Client: The target is the putative monooxygenase YcnE from Planctomycetota, possibly one domain of it: MSISKLITIKAKLNNEQNLLELLKEMVAESKKEMGCLTYDLYQETQNPREFSLMETWESKEDLKAHKQSEHFKYFVLKAPELIEDKSSVELIHHA

The starting nanobody, numbered sequentially along its chain, is: QVQLQESGGGLVQPGGSLRLSCAASGSDFTILDMGWYRQAPGKQREQVATIFRFGNTFYADSVKGRFTISRDNAKNTVYLQMNSLKPEDTAVYYCNADSANSWGKLSKSWGQGTQVTVSS

Structure prediction before any mutation:
């Protein structure tokens, strides 16, 4: 059963561009993963520090593999410098 | 521990060009994000340009279109080509590398800095 997630990320002040480049790299590398069905990045038009990722993984095993990837580990390494706040929710797809 | 040595600073007239170089040692260069920061007297150090380990780049708005960062992994060196220099570019320029320390935390290494002065 596929897993859908919404990740909301708030950049630290003056780090919007650095976070954007890191997240664009995350998108590019994550889309290469076999079990990645969607991995789309959005930024709020009126709150440029606010970013969202819409992710769908084919299985829980694929999401686990994603969290062990080199690009995910790199994101975790850089995040404390760039990110003020982050939340994640699992979603049910209705339509 | 990453060690960084800058070169290429100097005095130049407005509209001129300089190329800064930074040689890195003490770590695998290919896994480092490399960058240039600058600090003018009485101001805080600011990010100028970064070249990430995957090759994508960041530029401060004040230098876009005038400065170009590049890296040569075979020579363990990052470059900053600075064109169309303005008096407001006058600062000490610092090379920076980001890596992981032995605890798995972000570690930032800095060079000693090289002075760039843009003056008529």
């Amino acid at each position: 059963m596929s897993i859908s997630k919404l990740i909301t990320i708030k950049a630290k002040l003056n780090n919007e561009q650095n976070l954007l480049e890191l997240l664009k790299e995350m998108v590019a590398e994550s889309k290469k993963e076999m079990g990645c069905l969607t991995y789309d990045l959005y930024q709020e038009t009126q709150n440029p520090r606010e970013f969202s990722l819409m992710e769908t993984w084919e299985s829980k095993e694929d999401l686990k593999a994603h969290k062990q990837s080199e690009h995910f580990k790199y994101f975790v390494l850089k995040a404390p410098e760039l990110i003020e706040d982050k939340s994640s929710v699992e979603l049910i797809h209705h339509a | 521990q990453v060690q960084l040595q800058e070169s290429g600073g100097g005095l130049v007239q407005p509209g001129g060009s300089l190329r800064l170089s930074c040689a890195a040692s003490g770590s695998d260069f290919t896994i480092l994000d490399m960058g240039w920061y600058r600090q003018a007297p009485g101001k805080q150090r600011e990010q100028v340009a970064t070249i990430f380990r995957f090759g994508n780049t960041f530029y401060a708005d004040s230098v876009k279109g005038r400065f170009t960062i590049s890296r040569d992994n075979a020579k363990n060196t990052v470059y900053l080509q600075m064109n169309s220099l303005k008096p407001e570019d006058t600062a000490v320029y610092y090379c920076n590398a980001d890596s992981a320390n032995s605890w798995g935390k972000l570690s930032k290494s800095w060079g000693q800095g090289t002075q760039v002065t843009v003056s008529s």

Consultant: The structures and binding effects, however plausible, are computed rather than measured.

Client: Would you classify the Thr57Pro/Lys108Ile variant as affinity-enhancing, affinity-reducing or neutral?

Consultant: Strongly affinity-reducing, by prediction. In the binder, Thr57 of CDR2 only grazes target Glu21, while Lys108 of CDR3 forms a salt bridge with target Glu81. The variant has no reliable pose. Isoleucine cannot pair with a charge and proline restricts the backbone, so either could be responsible.

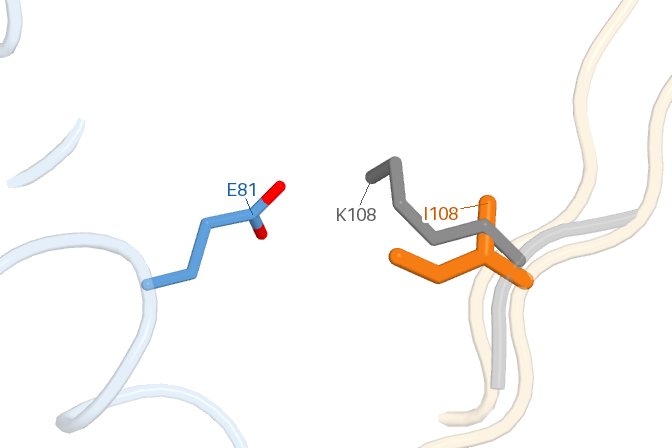
Lys108Ile beside target Glu81, overlaid on the earlier pose, with the old side chain gray, the new one orange and the target blue. Here and below, any dashes link polar atoms that lie close in one sampled model; the description keeps to bonds found in a majority of the models.

Client: How does Phe52Met compare with the running best?

Consultant: It is predicted to fall far short. Phe52, in CDR2, rests against target Glu21, and with methionine no dependable pose emerges. A flexible chain may be a poor substitute for a flat, rigid ring.

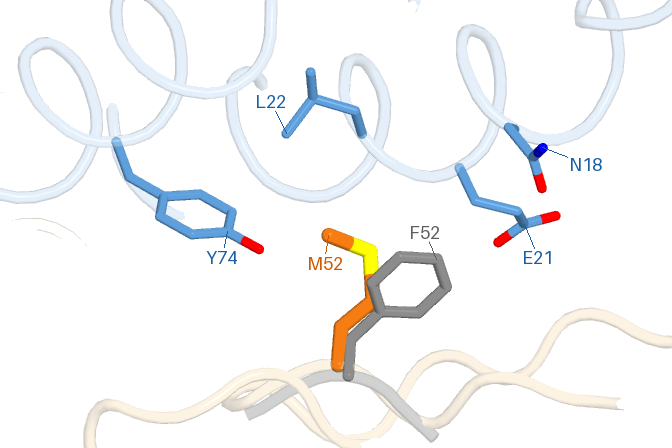
Phe52Met with target Asn18, Glu21, Leu22 and Tyr74.

Client: Can Arg53Gln/Phe54Tyr be regarded as beneficial?

Consultant: No, it is predicted to be highly detrimental. These CDR2 residues lie against target Tyr74 and Glu25 respectively, and the variant cannot be placed with confidence. Losing a positive charge near an acidic surface could hurt, as could crowding by the added hydroxyl.

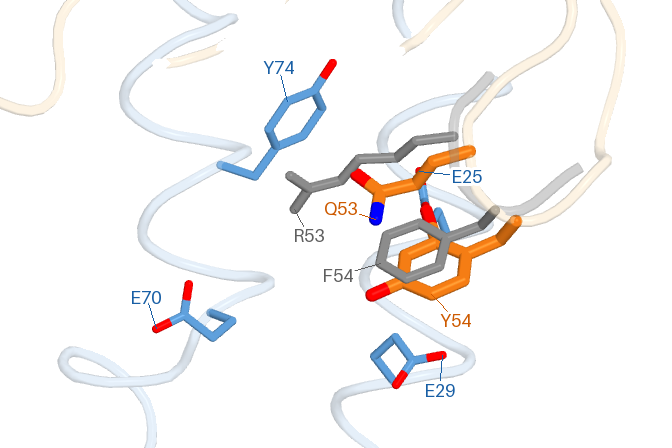
Arg53Gln/Phe54Tyr with target Glu25, Glu29, Glu70 and Tyr74.

Client: How would you classify Asp28Thr?

Consultant: As strongly affinity-enhancing in the model, and it becomes the running best. Neither residue at this CDR1 position keeps contact with the target, so the effect is presumably indirect. The binder's Leu32 now packs against target Tyr74, and its Phe52 reaches target Asn18 and Leu22, although its Asp33 gives up a hydrogen bond and packing with Tyr74.

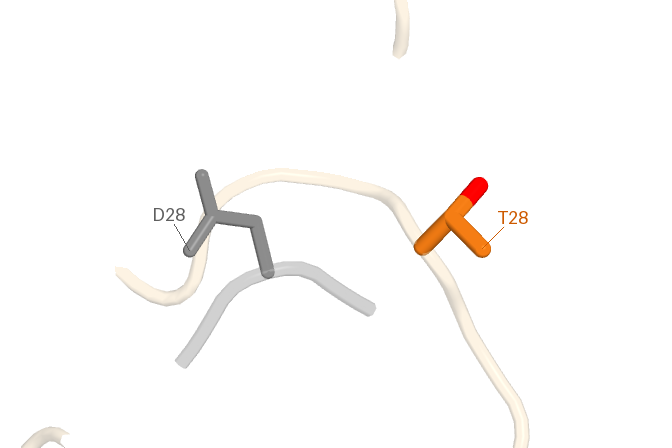
Asp28Thr, with the old binder overlaid on the new pose and no target residue close enough to draw.

Client: How does Lys105Ile measure up to the running best?

Consultant: The predictions match closely, and it is not kept. Lys105, in CDR3, just brushes target Leu77, and isoleucine makes no lasting contact, suggesting that this position contributes little.

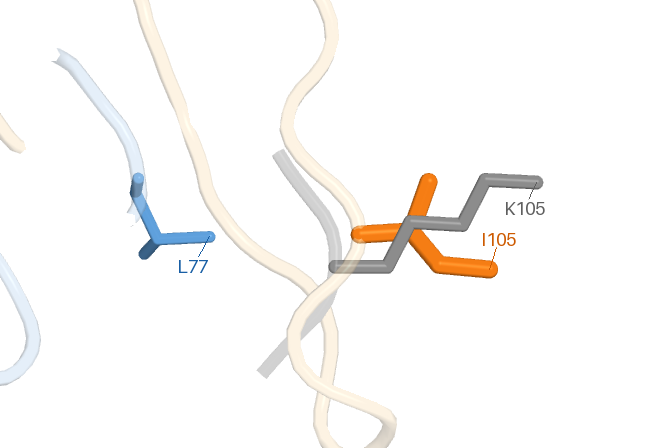
Lys105Ile with target Leu77.

Client: Does Asn56Trp/Thr57Tyr benefit engagement of the target?

Consultant: No, binding is predicted to suffer badly. Asn56, in CDR2, hydrogen-bonds to the side chain and backbone of target Glu21, and lies against target Glu25, bonding to it through its own backbone. Thr57 hardly meets Glu21. The variant lacks a trustworthy pose, perhaps because two large rings overfill a close polar contact.

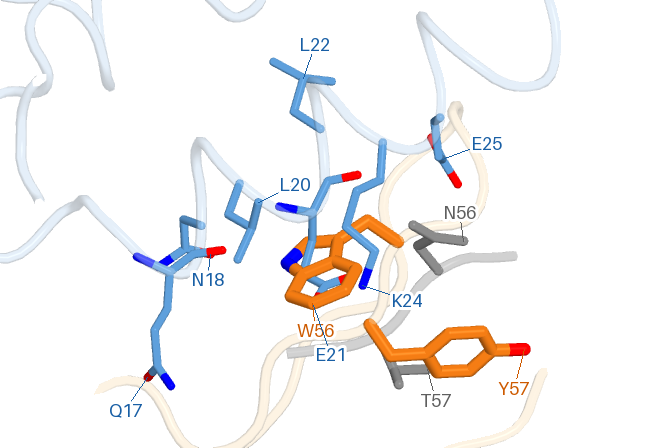
Asn56Trp/Thr57Tyr overlaid on the earlier pose, with target residues including Glu21, Lys24 and Glu25.

Client: Which class does Asp33Gly/Asn56Asp fall into?

Consultant: Sharply affinity-reducing, as computed, with no convincing pose. In the running best, Asp33 of CDR1 packs against target Lys78 and forms a salt bridge with it. Glycine removes that side chain, while aspartate at 56 brings a negative charge toward target Glu21 and Glu25. Either change could be costly.

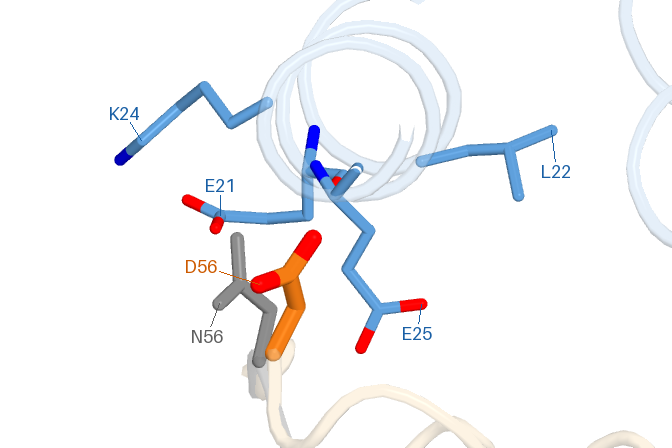
Asn56Asp overlaid on the earlier pose, with target Glu21, Leu22, Lys24 and Glu25.

Client: Where does Asn101Ser stand against the running best?

Consultant: About level in predicted affinity, so it is not adopted. Neither residue at this CDR3 position holds a target contact. The binder's Phe52 loses touch with target Leu22, apparently at little cost.

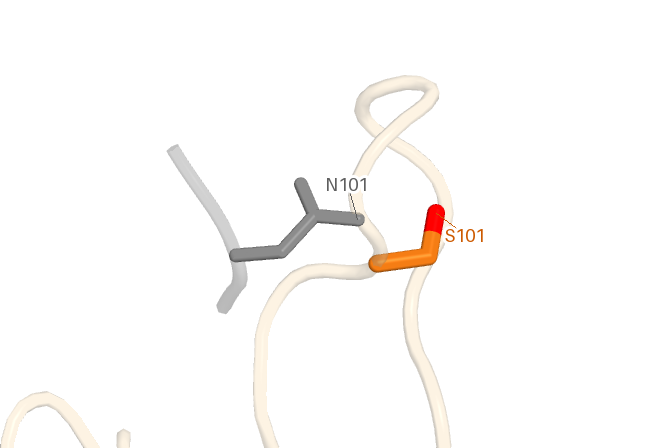
Asn101Ser, with the old binder overlaid on the new pose and no target residue within drawing range.

Client: Is Asp33Ala beneficial?

Consultant: No, the model finds it very detrimental. The salt bridge and packing with target Lys78 disappear, and alanine only skims target Tyr74. The binder's Phe52 also leaves target Asn18, and its Arg53 loses a backbone hydrogen bond to Tyr74. This single mutation suggests that the aspartate helps seat the neighboring CDR2 loop too.

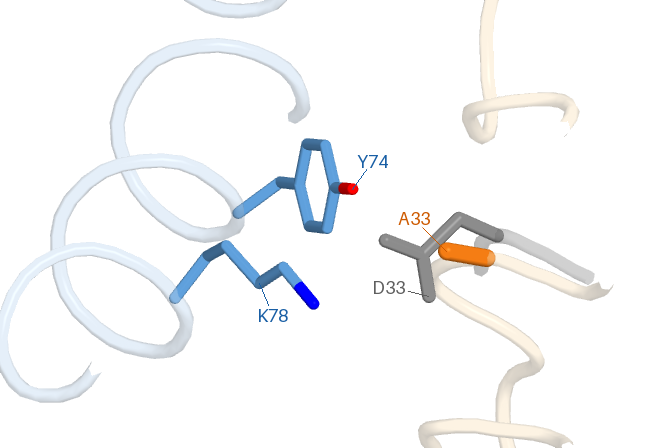
Asp33Ala with target Tyr74 and Lys78.

Client: What is your classification of Phe52Leu?

Consultant: Heavily affinity-reducing, by prediction. The binder's Phe52 now spans target Asn18, Glu21, Leu22 and Glu25, and leucine yields no reliable pose. Taken with methionine, this implies that hydrophobicity is not enough and the ring's shape matters.

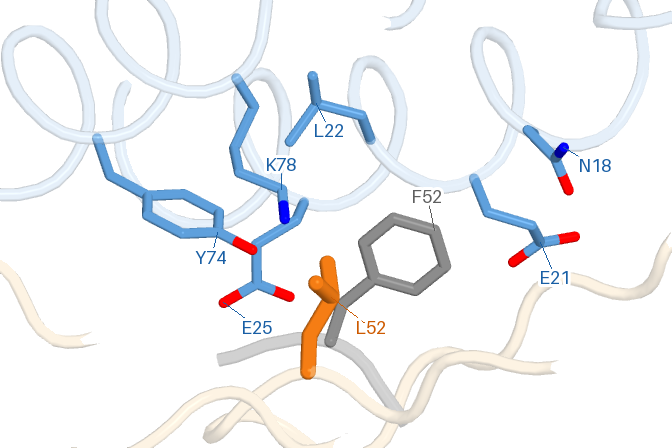
Phe52Leu with target Asn18, Glu21, Leu22, Glu25, Tyr74 and Lys78.

Client: How does Gly55Pro compare with the running best?

Consultant: It falls well short in predicted affinity. Gly55, in CDR2, makes a backbone hydrogen bond to target Glu25. Proline has no amide hydrogen to donate and scarcely reaches that residue. The binder's Asp33 regains its hydrogen bond to target Tyr74, but Phe52 loses target Asn18 and Leu22, and Arg53 loses its backbone bond to Tyr74, suggesting a displaced loop.

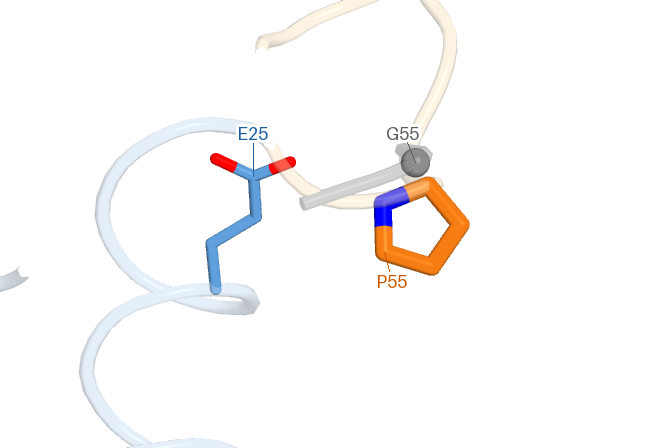
Gly55Pro with target Glu25.

Client: Can Asn56Ser/Ser107Thr be counted as beneficial?

Consultant: Yes, it is predicted to be beneficial and becomes the running best. Ser56 keeps the hydrogen bond to the backbone of target Glu21 and its own backbone bond to target Glu25. It gives up the bond to the Glu21 side chain but packs against both glutamates, while the binder's Phe52 leaves Glu25. Position 107, in CDR3, has no persistent contact either way. The smaller serine may fit more snugly, though neither mutation can be credited alone.

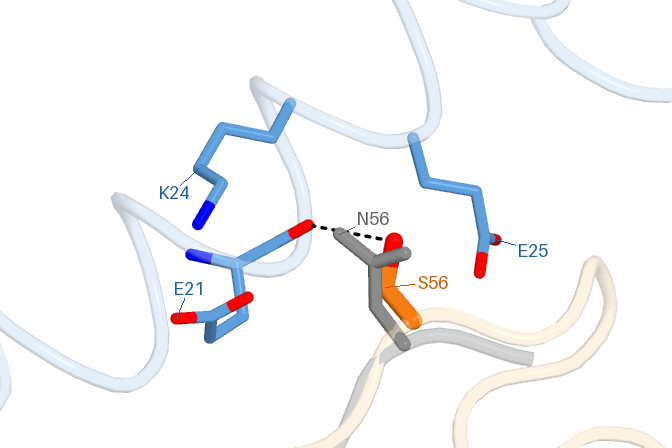
Asn56Ser with target Glu21, Lys24 and Glu25.

Client: How do you classify Asp33Trp/Gly55Tyr?

Consultant: As severely affinity-reducing in the model, which finds no dependable pose. Tryptophan cannot reproduce the salt bridge to target Lys78, and tyrosine adds bulk where the binder's backbone bonds to target Glu25. Their separate effects are unknown.

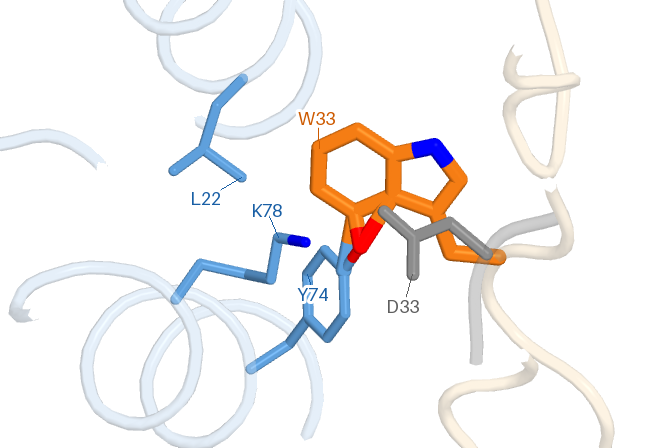
Asp33Trp with target Leu22, Tyr74 and Lys78.

Client: How does Thr30Arg fare against the running best?

Consultant: Its predicted affinity is far lower. Thr30, in CDR1, has no stable target contact, and arginine merely grazes target Glu70 without forming a salt bridge. The contacts do not explain so large a loss.

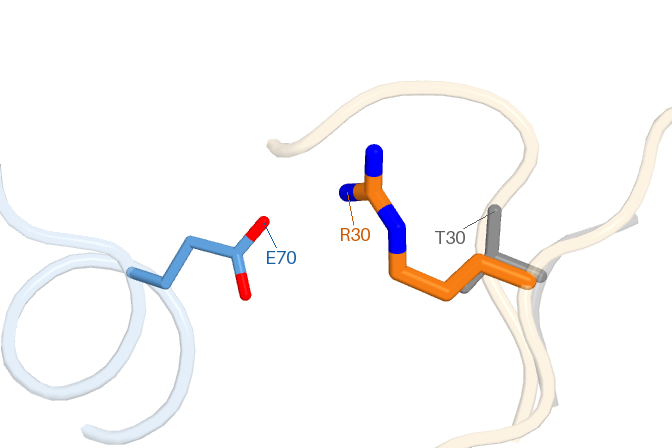
Thr30Arg with target Glu70.

Client: Does Phe29Asp help engagement?

Consultant: Yes, it is computed to be beneficial and becomes the running best. Neither residue at this CDR1 position stays in contact with the target. However, the binder's Leu32 gains packing with target Leu77 and its Leu106 with target Lys78, while its Phe52 loses target Leu22. The loops may settle differently against the helix bearing Leu77 and Lys78.

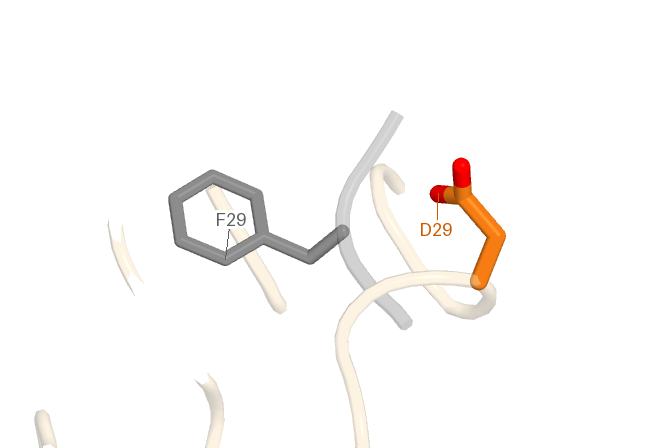
Phe29Asp, with the old binder overlaid on the new pose and no target residue near enough to show.

Client: Is Phe52Asn/Thr57Met enhancing, reducing or neutral?

Consultant: Strongly affinity-reducing, as predicted. The binder's Phe52 contacts target Asn18, Glu21 and Tyr74, whereas asparagine retains only Tyr74. Met57 loses threonine's faint contact with Glu21. The binder's Arg53 also loses its packing and backbone bond with Tyr74, and its Phe54 loses a backbone bond to target Glu25. Removing the ring is the likelier cause, given the other replacements at 52, though methionine may contribute.

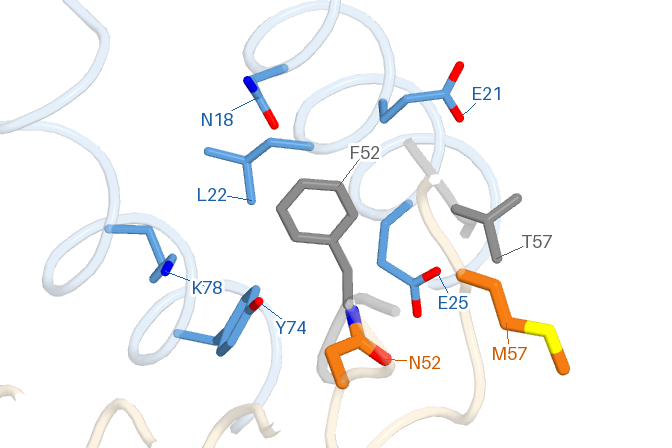
Phe52Asn/Thr57Met with target Asn18, Glu21, Leu22, Glu25, Tyr74 and Lys78.

Client: Which design is best overall?

Consultant: The one carrying Asp28Thr/Phe29Asp/Asn56Ser/Ser107Thr, which has a confidently modelled interface and is predicted to bind far better than the start.

Its sequence is: QVQLQESGGGLVQPGGSLRLSCAASGSTDTILDMGWYRQAPGKQREQVATIFRFGSTFYADSVKGRFTISRDNAKNTVYLQMNSLKPEDTAVYYCNADSANSWGKLTKSWGQGTQVTVSS

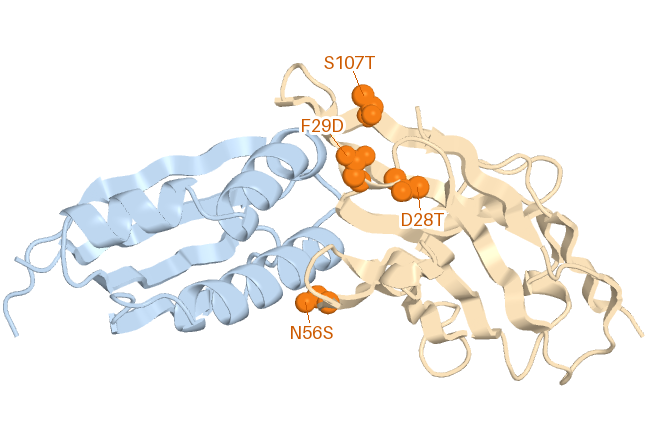
The final complex, with the target pale blue, the binder pale orange and the side chains that differ from the start as orange spheres.

Client: What does this target want from a binder?

Consultant: The predictions favor aromatic packing and a close-fitting CDR2 backbone against its helices. Binder Phe52 covers target Asn18, Glu21 and Tyr74, while binder Phe54 covers target Glu25, Glu29, Glu70, His71 and Tyr74. The backbone of binder residues 54 to 56 hydrogen-bonds to Glu25, favoring glycine at 55 and a small, neutral, polar residue at 56. The binder's Leu32 and Arg53 also lie against Tyr74, and its Phe58 and framework Gln47 meet target Asn18.

Target Lys78 favors an acidic partner at binder position 33 and also pairs with binder Asp98, while target Glu81 pairs with binder Lys108. Outside the contact surface, the models favor threonine at binder position 28 and aspartate at 29, apparently through indirect effects.

They argue against replacing the binder's Phe52 or Asp33, and against proline at 55 or arginine at 30. Bulky residues at 55 to 57, aspartate at 56, proline at 57 and changes at 53, 54 or 108 also look unfavorable, though that evidence comes only from paired mutations.